A tryptophan on a loop was the most distinctive residue of this site, a broad aromatic surface in a neighbourhood rich in glutamates and arginines. The target was a gamma-glutamylcyclotransferase family protein from Comamonadaceae, possibly a single domain of it, and the binder was a 65-residue, four-helix miniprotein. All structures and outcomes here were computed predictions, with no experiment behind them.

Target sequence: MPEATVRHVFVYGTLRKGERNDIHRLSPAPRFVGTGKVKGLLHLVSWYPGLVLGGEGEVFGEVYEITPELELRLDEIEEVHPEPTNEYFKREITVHVDGRAIECLVYEINPERVEGKAFIASGDWIARH

Starting binder: HLLTLEDRAELREKLRDMTIEELRDFLVSPNFEQIKMGIARQRLNELIESGELTPEDVTEILRQQ

In silico complex, binder last:
């Protein structure tokens, strides 16, 4: 029996609650699961951030349960589909939320697009000052 | 709900023809649809690359809601 494919997304920048592209402004509405950290470096790309996964840093974000329809809209907003710009790449990572391991989608910045860009030392887009 | 390829091409032409002030008004409009932000980001980045805007200018524009 095919199961409705519910996915999770880890958001760390402008999609976060209260930010310019707050994921709650999209439809169908996401369901907040919790917060977590991933190994990576957060860069100030321009007026928006980019996460490069790996290394010793930690980046703070929010985890949401999303429908396949919402996933498609996120893909379009982040320009990974239907006309990819190669600025962001869609990845899957494990995020721990309240001790649970959750497989999450994430939109990682192309490392070439952040050469020479400043780091966001806190690893937290909202607390970036 | 998703933008067709024709919708995307039309939006790109519309954004190219806007002045900076018109683009500001478009981006802060209460009717702005978030699905358009990818193409809007492309245009904003073109203007930053050309020197017509700074990243700080864009931050200020998008803060206004």
């Amino acid at each position: 029996m095919p199961e409705a494919t519910v996915r999770h997304v880890f958001v760390y920048g402008t999609l976060r609650k209260g930010e310019r592209n707050d994921i709650h402004r999209l439809s169908p509405a996401p369901r907040f699961v919790g917060t977590g950290k991933v190994k990576g470096l957060l860069h100030l790309v321009s007026w928006y951030p980019g996460l490069v996964l790996g290394g010793e840093g930690e980046v703070f974000g929010e985890v949401y349960e999303i429908t396949p329809e919402l996933e498609l809209r996120l893909d379009e907003i982040e320009e990974v589909h239907p006309e990819p710009t190669n600025e962001y790449f869609k990845r899957e990572i494990t995020v721990h939320v309240d001790g649970r391991a959750i497989e999450c989608l994430v939109y990682e910045i192309n490392p070439e697009r952040v050469e020479g860009k400043a780091f966001i030392a806190s690893g937290d887009w909202i607390a970036r000052h | 709900h998703l933008l067709t390829l024709e919708d995307r091409a039309e939006l790109r032409e519309k954004l190219r023809d806007m002045t900076i002030e018109e683009l500001r008004d478009f981006l802060v409009s209460p009717n702005f649809e978030q699905i358009k932000m990818g193409i809007a980001r492309q245009r904003l980045n073109e203007l930053i690359e050309s020197g017509e805007l700074t990243p700080e200018d864009v931050t200020e524009i998008l803060r206004q809601q």

The first step combined L2F and R12E. The binder's L2, in the N-terminal loop, lay against target L72 and R73, while R12 in helix 1 formed a salt bridge with target E83. The variant was predicted to perform far worse than the starting design. It had no reliable placement on the target. Charge reversal opposite E83 was a plausible cause, though the larger phenylalanine could have contributed.

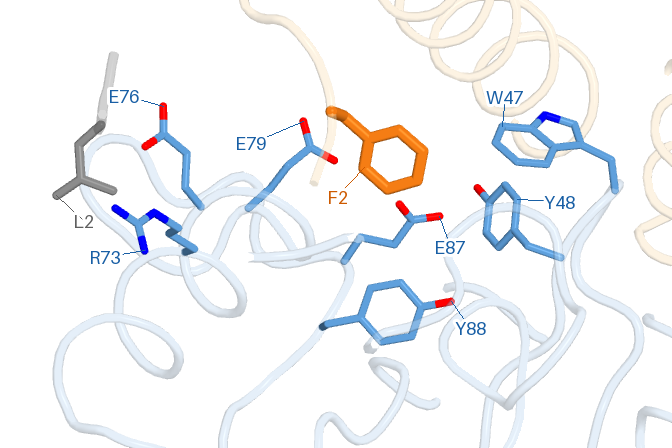
L2F overlaid on the earlier pose near target R73 and E76, with the old side chain gray, the new one orange and target residues blue. Each close-up shows one of several predicted models, with close polar atoms joined by dashes; the text follows the consensus of the predictions, so the two can differ.

Next came L5Y, V58Y and Q65K. L5 in helix 1 touched target P82 and E83, V58 in helix 4 rested on the target's tryptophan, W47, and the C-terminal Q65 hydrogen-bonded to target R25. These mutations sharply decreased predicted affinity. The binding mode became uncertain; the tyrosines may have been too bulky, or R25 may have repelled the lysine.

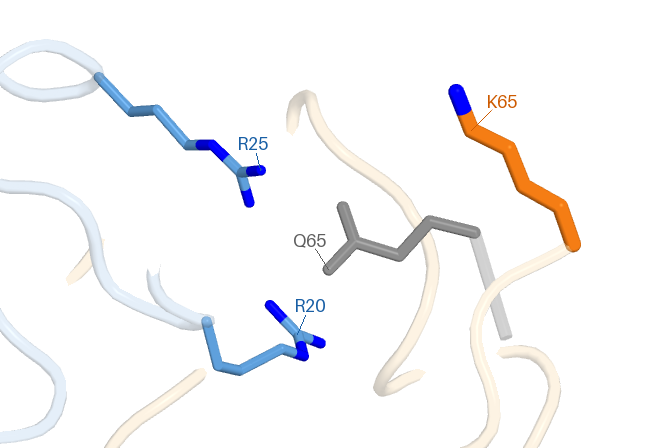
Q65K overlaid on the earlier pose, with target R20 and R25.

L5I was then paired with F32L, changing the leucine on target P82 and E83 and a loop phenylalanine that only grazed target R20. The modelled grip was much looser than before. No dependable complex emerged to explain why, though isoleucine's branching near the backbone might suit helix 1 less well.

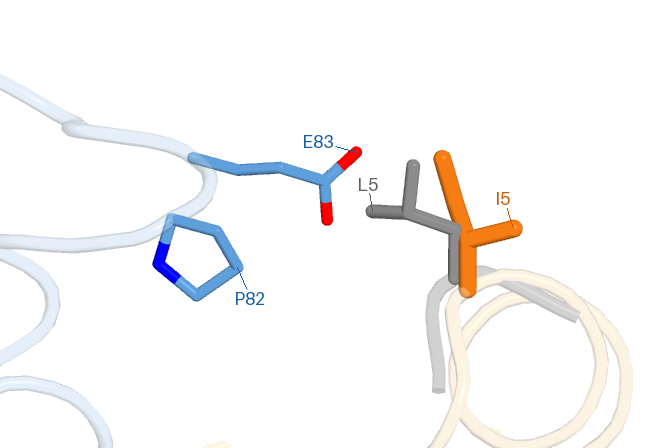
L5I superimposed on the earlier pose, beside target P82 and E83.

The following step made R41L and Q65R. From helix 3, R41 lay against target W47, Y48 and Y88 and formed salt bridges with E78 and E87, while Q65 bonded to target R25. Relative to the current lead, still the starting design, the pair seemed to strongly disfavor complex formation in the model. The binder's position was unresolved. Leucine probably could not replace arginine's combination of reach and charge, although a new positive charge near R25 was also suspect.

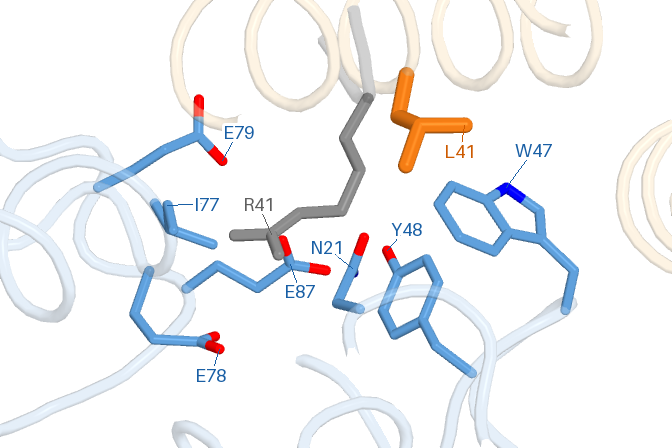
R41L overlaid on the earlier pose, with target W47, Y48, E78 and E87.

L5I returned with F32W, again altering the contact with target P82 and E83 and the glancing one with R20. This variant was predicted to perform far worse than the current lead. Its contacts could not be trusted. The shared isoleucine was a natural suspect, but it was never tested alone.

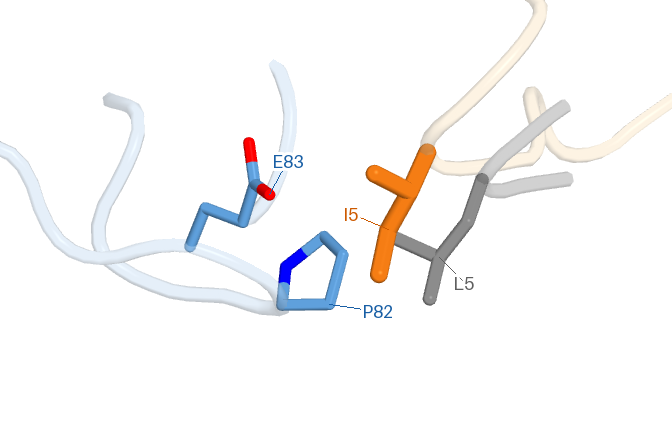
L5I with target P82 and E83.

Q34E and L62F came next. Q34 in helix 3 leaned on target R25, and L62 in helix 4 touched target R20 and W47, with a backbone hydrogen bond to R20. The mutations greatly lowered computed affinity. No convincing arrangement was found, perhaps because the rigid ring fitted poorly or the glutamate was costly to bury.

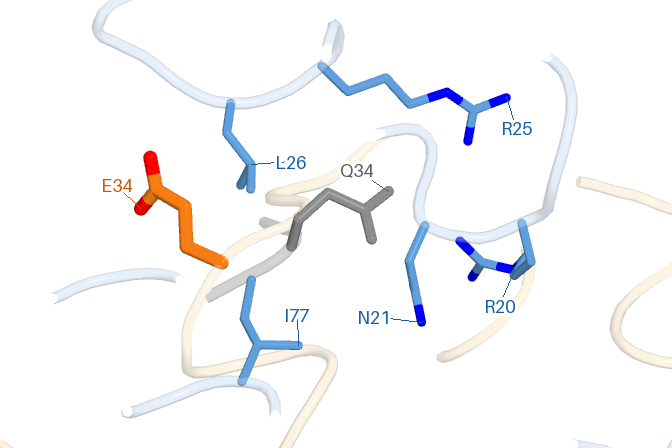
Q34E laid onto the earlier pose, with target N21, R25 and L26.

Another step combined L5E, R8I and L27F. In helix 1, L5 and R8 both touched target P82 and E83, and R8 formed salt bridges with E76 and E83. L27 in helix 2 made a backbone hydrogen bond to target R20. The predicted grip was far looser. The docking was uncertain, but removing a positive charge and adding a negative one beside target glutamates probably hurt.

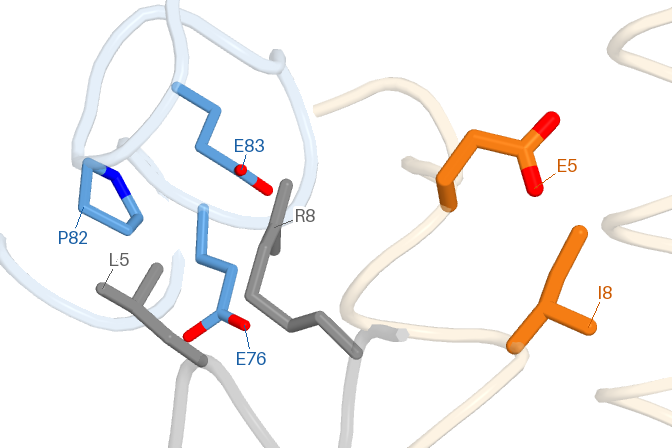
R8I and L5E overlaid on the earlier pose, with target E76, P82 and E83.

L27V and P55R changed the leucine bonded to target R20 and a helix 4 proline that brushed target S46 and W47. In the prediction, they appeared to weigh heavily against complex formation. There were no reliable contacts to interpret. Valine may have weakened helix 2, or the proline may have helped start helix 4.

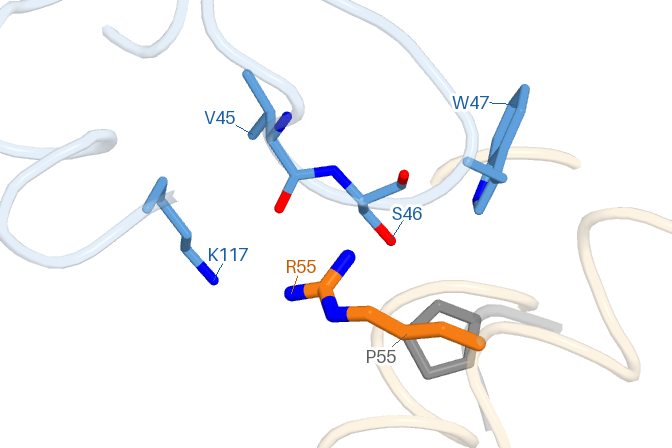
P55R superimposed on the earlier pose, near target S46 and W47.

M37R and I48V both fell in helix 3, where M37 rested on target N21 and I48 skimmed target S46 and W47. The variant was predicted to fare much worse, leaving the starting design as the current lead. It found no well-defined position, possibly because the new arginine approached target R20.

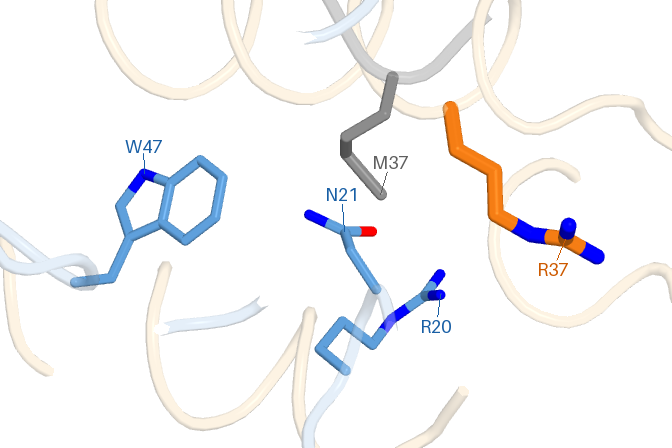
M37R overlaid on the earlier pose, with target R20, N21 and W47.

Also in helix 3 were I35K and Q42R. I35 sat against target R73 and E76, and Q42 hydrogen-bonded to target E79. Introducing them greatly increased predicted affinity, and this variant became the current lead. K35 only grazed target E76 and I77, while R42 lay on target T85. Binder L2 gained contact with target E76, and binder R41 lost its bridge to E87 and its contact with Y88. These contacts hardly explained so large a gain. Extra positive charge facing an acidic surface was a reasonable inference, though neither mutation was isolated.

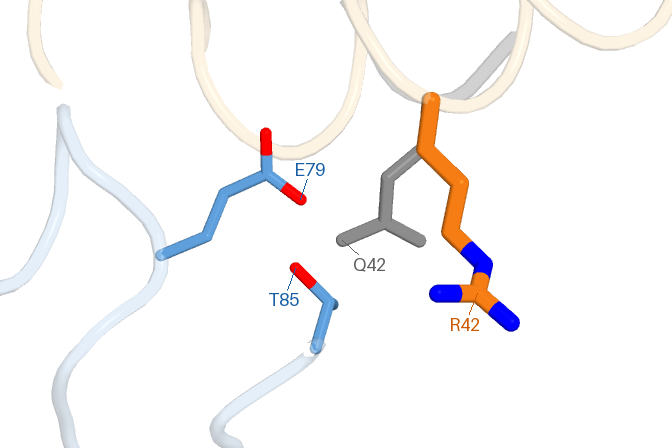
Q42R with target E79 and T85.

On that background, I20V and F26Y changed helix 2 residues that made no persistent contact with the target. The modelled grip was looser than before, and the pair was dropped. Neither new side chain engaged the target, so any effect was presumably indirect.

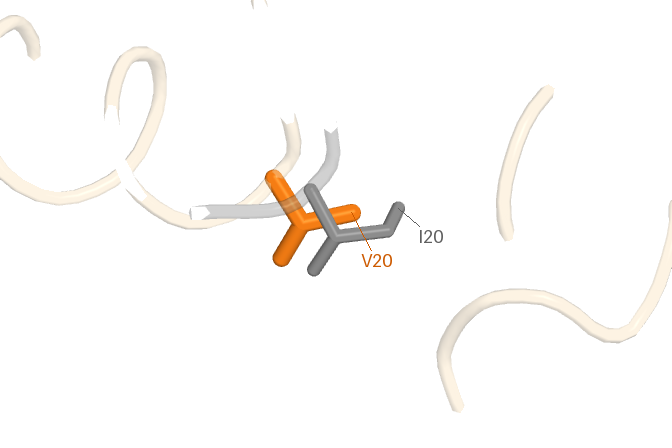
I20V, with no target residue near enough to draw.

V28I and K35L followed. V28 in helix 2 had no lasting target partner, and K35 brushed target E76 and I77. Relative to the current lead, the pair seemed to strongly disfavor the predicted complex. I28 stayed out of contact, and L35 settled on target R73. Binder R41 regained target E87 and Y88, while binder P55 lost target S46. The missing charge or altered packing around helix 2 might have been responsible; the contacts did not settle it.

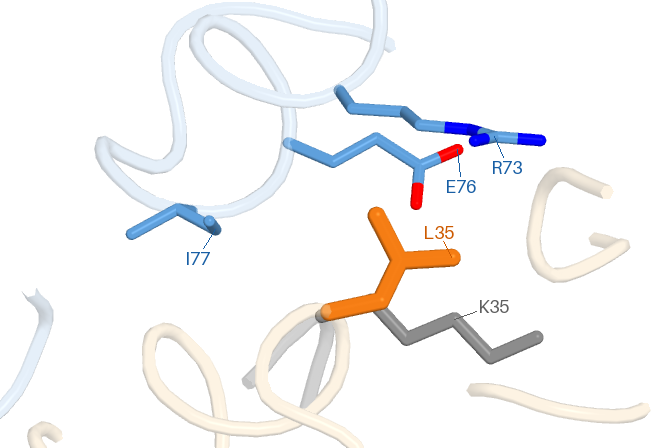
K35L with target R73, E76 and I77.

The next step joined I20V, E33D and K35L. Neither I20 nor the binder's loop residue E33 held a target contact, and K35 lay at the fringe of target E76 and I77. The variant was predicted to perform better and became the current lead. V20 and D33 had no steady partners, and L35 again met target R73. The backbone hydrogen bond to target R20 passed from binder L27 to L62, and binder M37 lost contact with R20. Since K35L and I20V had each appeared in both a loss and a gain, their effects probably depended on the accompanying mutations.

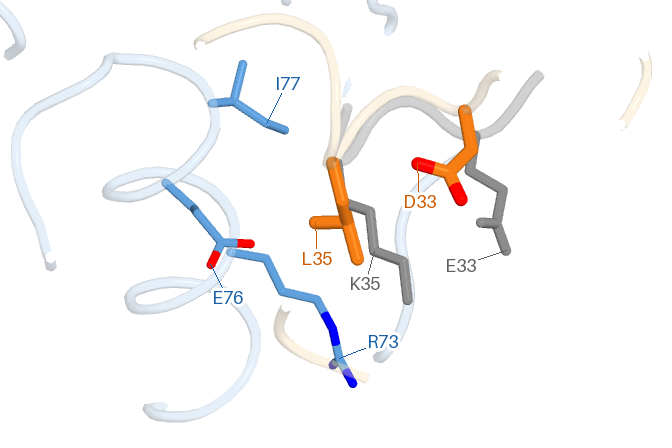
K35L and E33D, with target R73, E76 and I77.

Q34Y and N45W then altered helix 3. Q34 by now touched target N21 and L26 and hydrogen-bonded to the N21 backbone, while N45 lay on target W47 and bonded to Y48. The mutations sharply reduced computed affinity. The variant could not be placed with confidence, plausibly because large rings crowded places where amides had made hydrogen bonds.

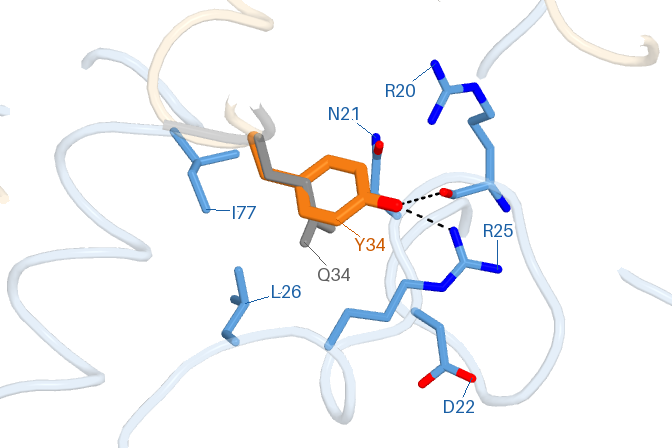
Q34Y with target N21, D22, R25 and L26.

I48S, L62M and Q65E were tried together. I48 and L62 rested on target W47, and both L62 and Q65 hydrogen-bonded to target R20. The expected grip was much looser than the current lead's. No clear binding mode remained, and thinner hydrophobic cover over W47 was one likely reason.

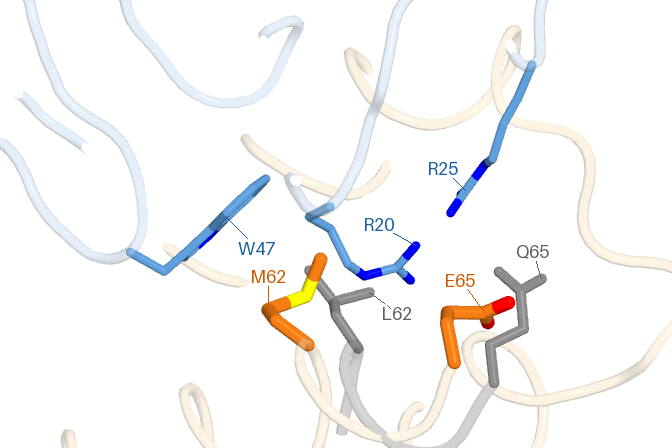
L62M and Q65E, with target R20, R25 and W47.

D7E in helix 1 was combined with F26Y in helix 2, neither position having a steady target partner. The pair seemed to favor complex formation in the model and was kept. The new residues also stayed off the target, so contacts offered no explanation. Glutamate may have stabilized helix 1 better than aspartate, but F26Y, earlier part of a loss, could have behaved differently here.

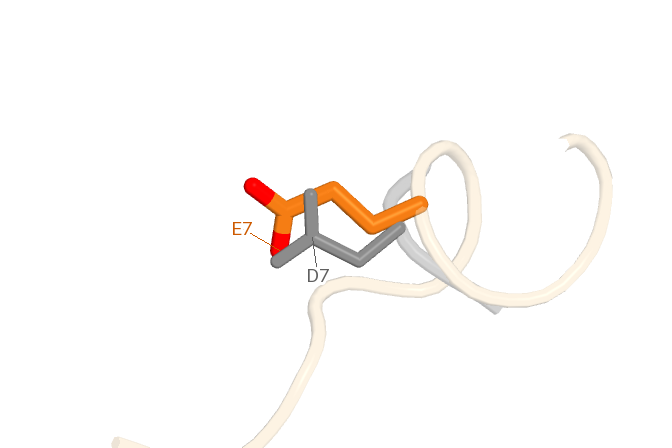
D7E, with no target residue close enough to show.

That variant was the best overall, predicted to bind far better than the start, with a confidently modelled interface. It carried D7E, I20V, F26Y, E33D, I35L and Q42R.

Final binder: HLLTLEERAELREKLRDMTVEELRDYLVSPNFDQLKMGIARRRLNELIESGELTPEDVTEILRQQ

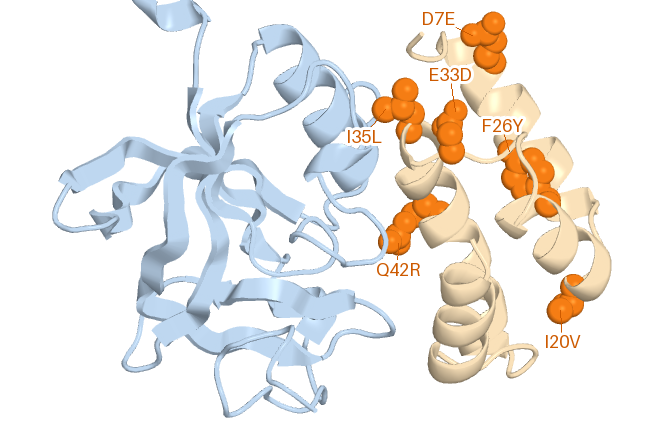
The whole final complex, with the target pale blue, the binder pale orange and side chains that differ from the start as orange spheres.

The predictions favored a binder that met the target's glutamates with arginines. In the final model, binder R8 paired with E76 and E83, R12 with E83, R41 with E78 and E79, and R42 with E79 and E87, despite sitting near target R113. They also favored aliphatic side chains around target W47, supplied by L44, I48, V58 and L62, and leucine at binder position 5 against target P82. Amides suited binder positions 34 and 45, bonding respectively to the target backbone at N21 and D22 and to Y48.

Because mutations always came in groups, the warnings were inferences. The predictions disfavored variants that removed interface arginines, put acids opposite target E83, trimmed the cover on W47, or placed aromatic rings where smaller side chains already made contact.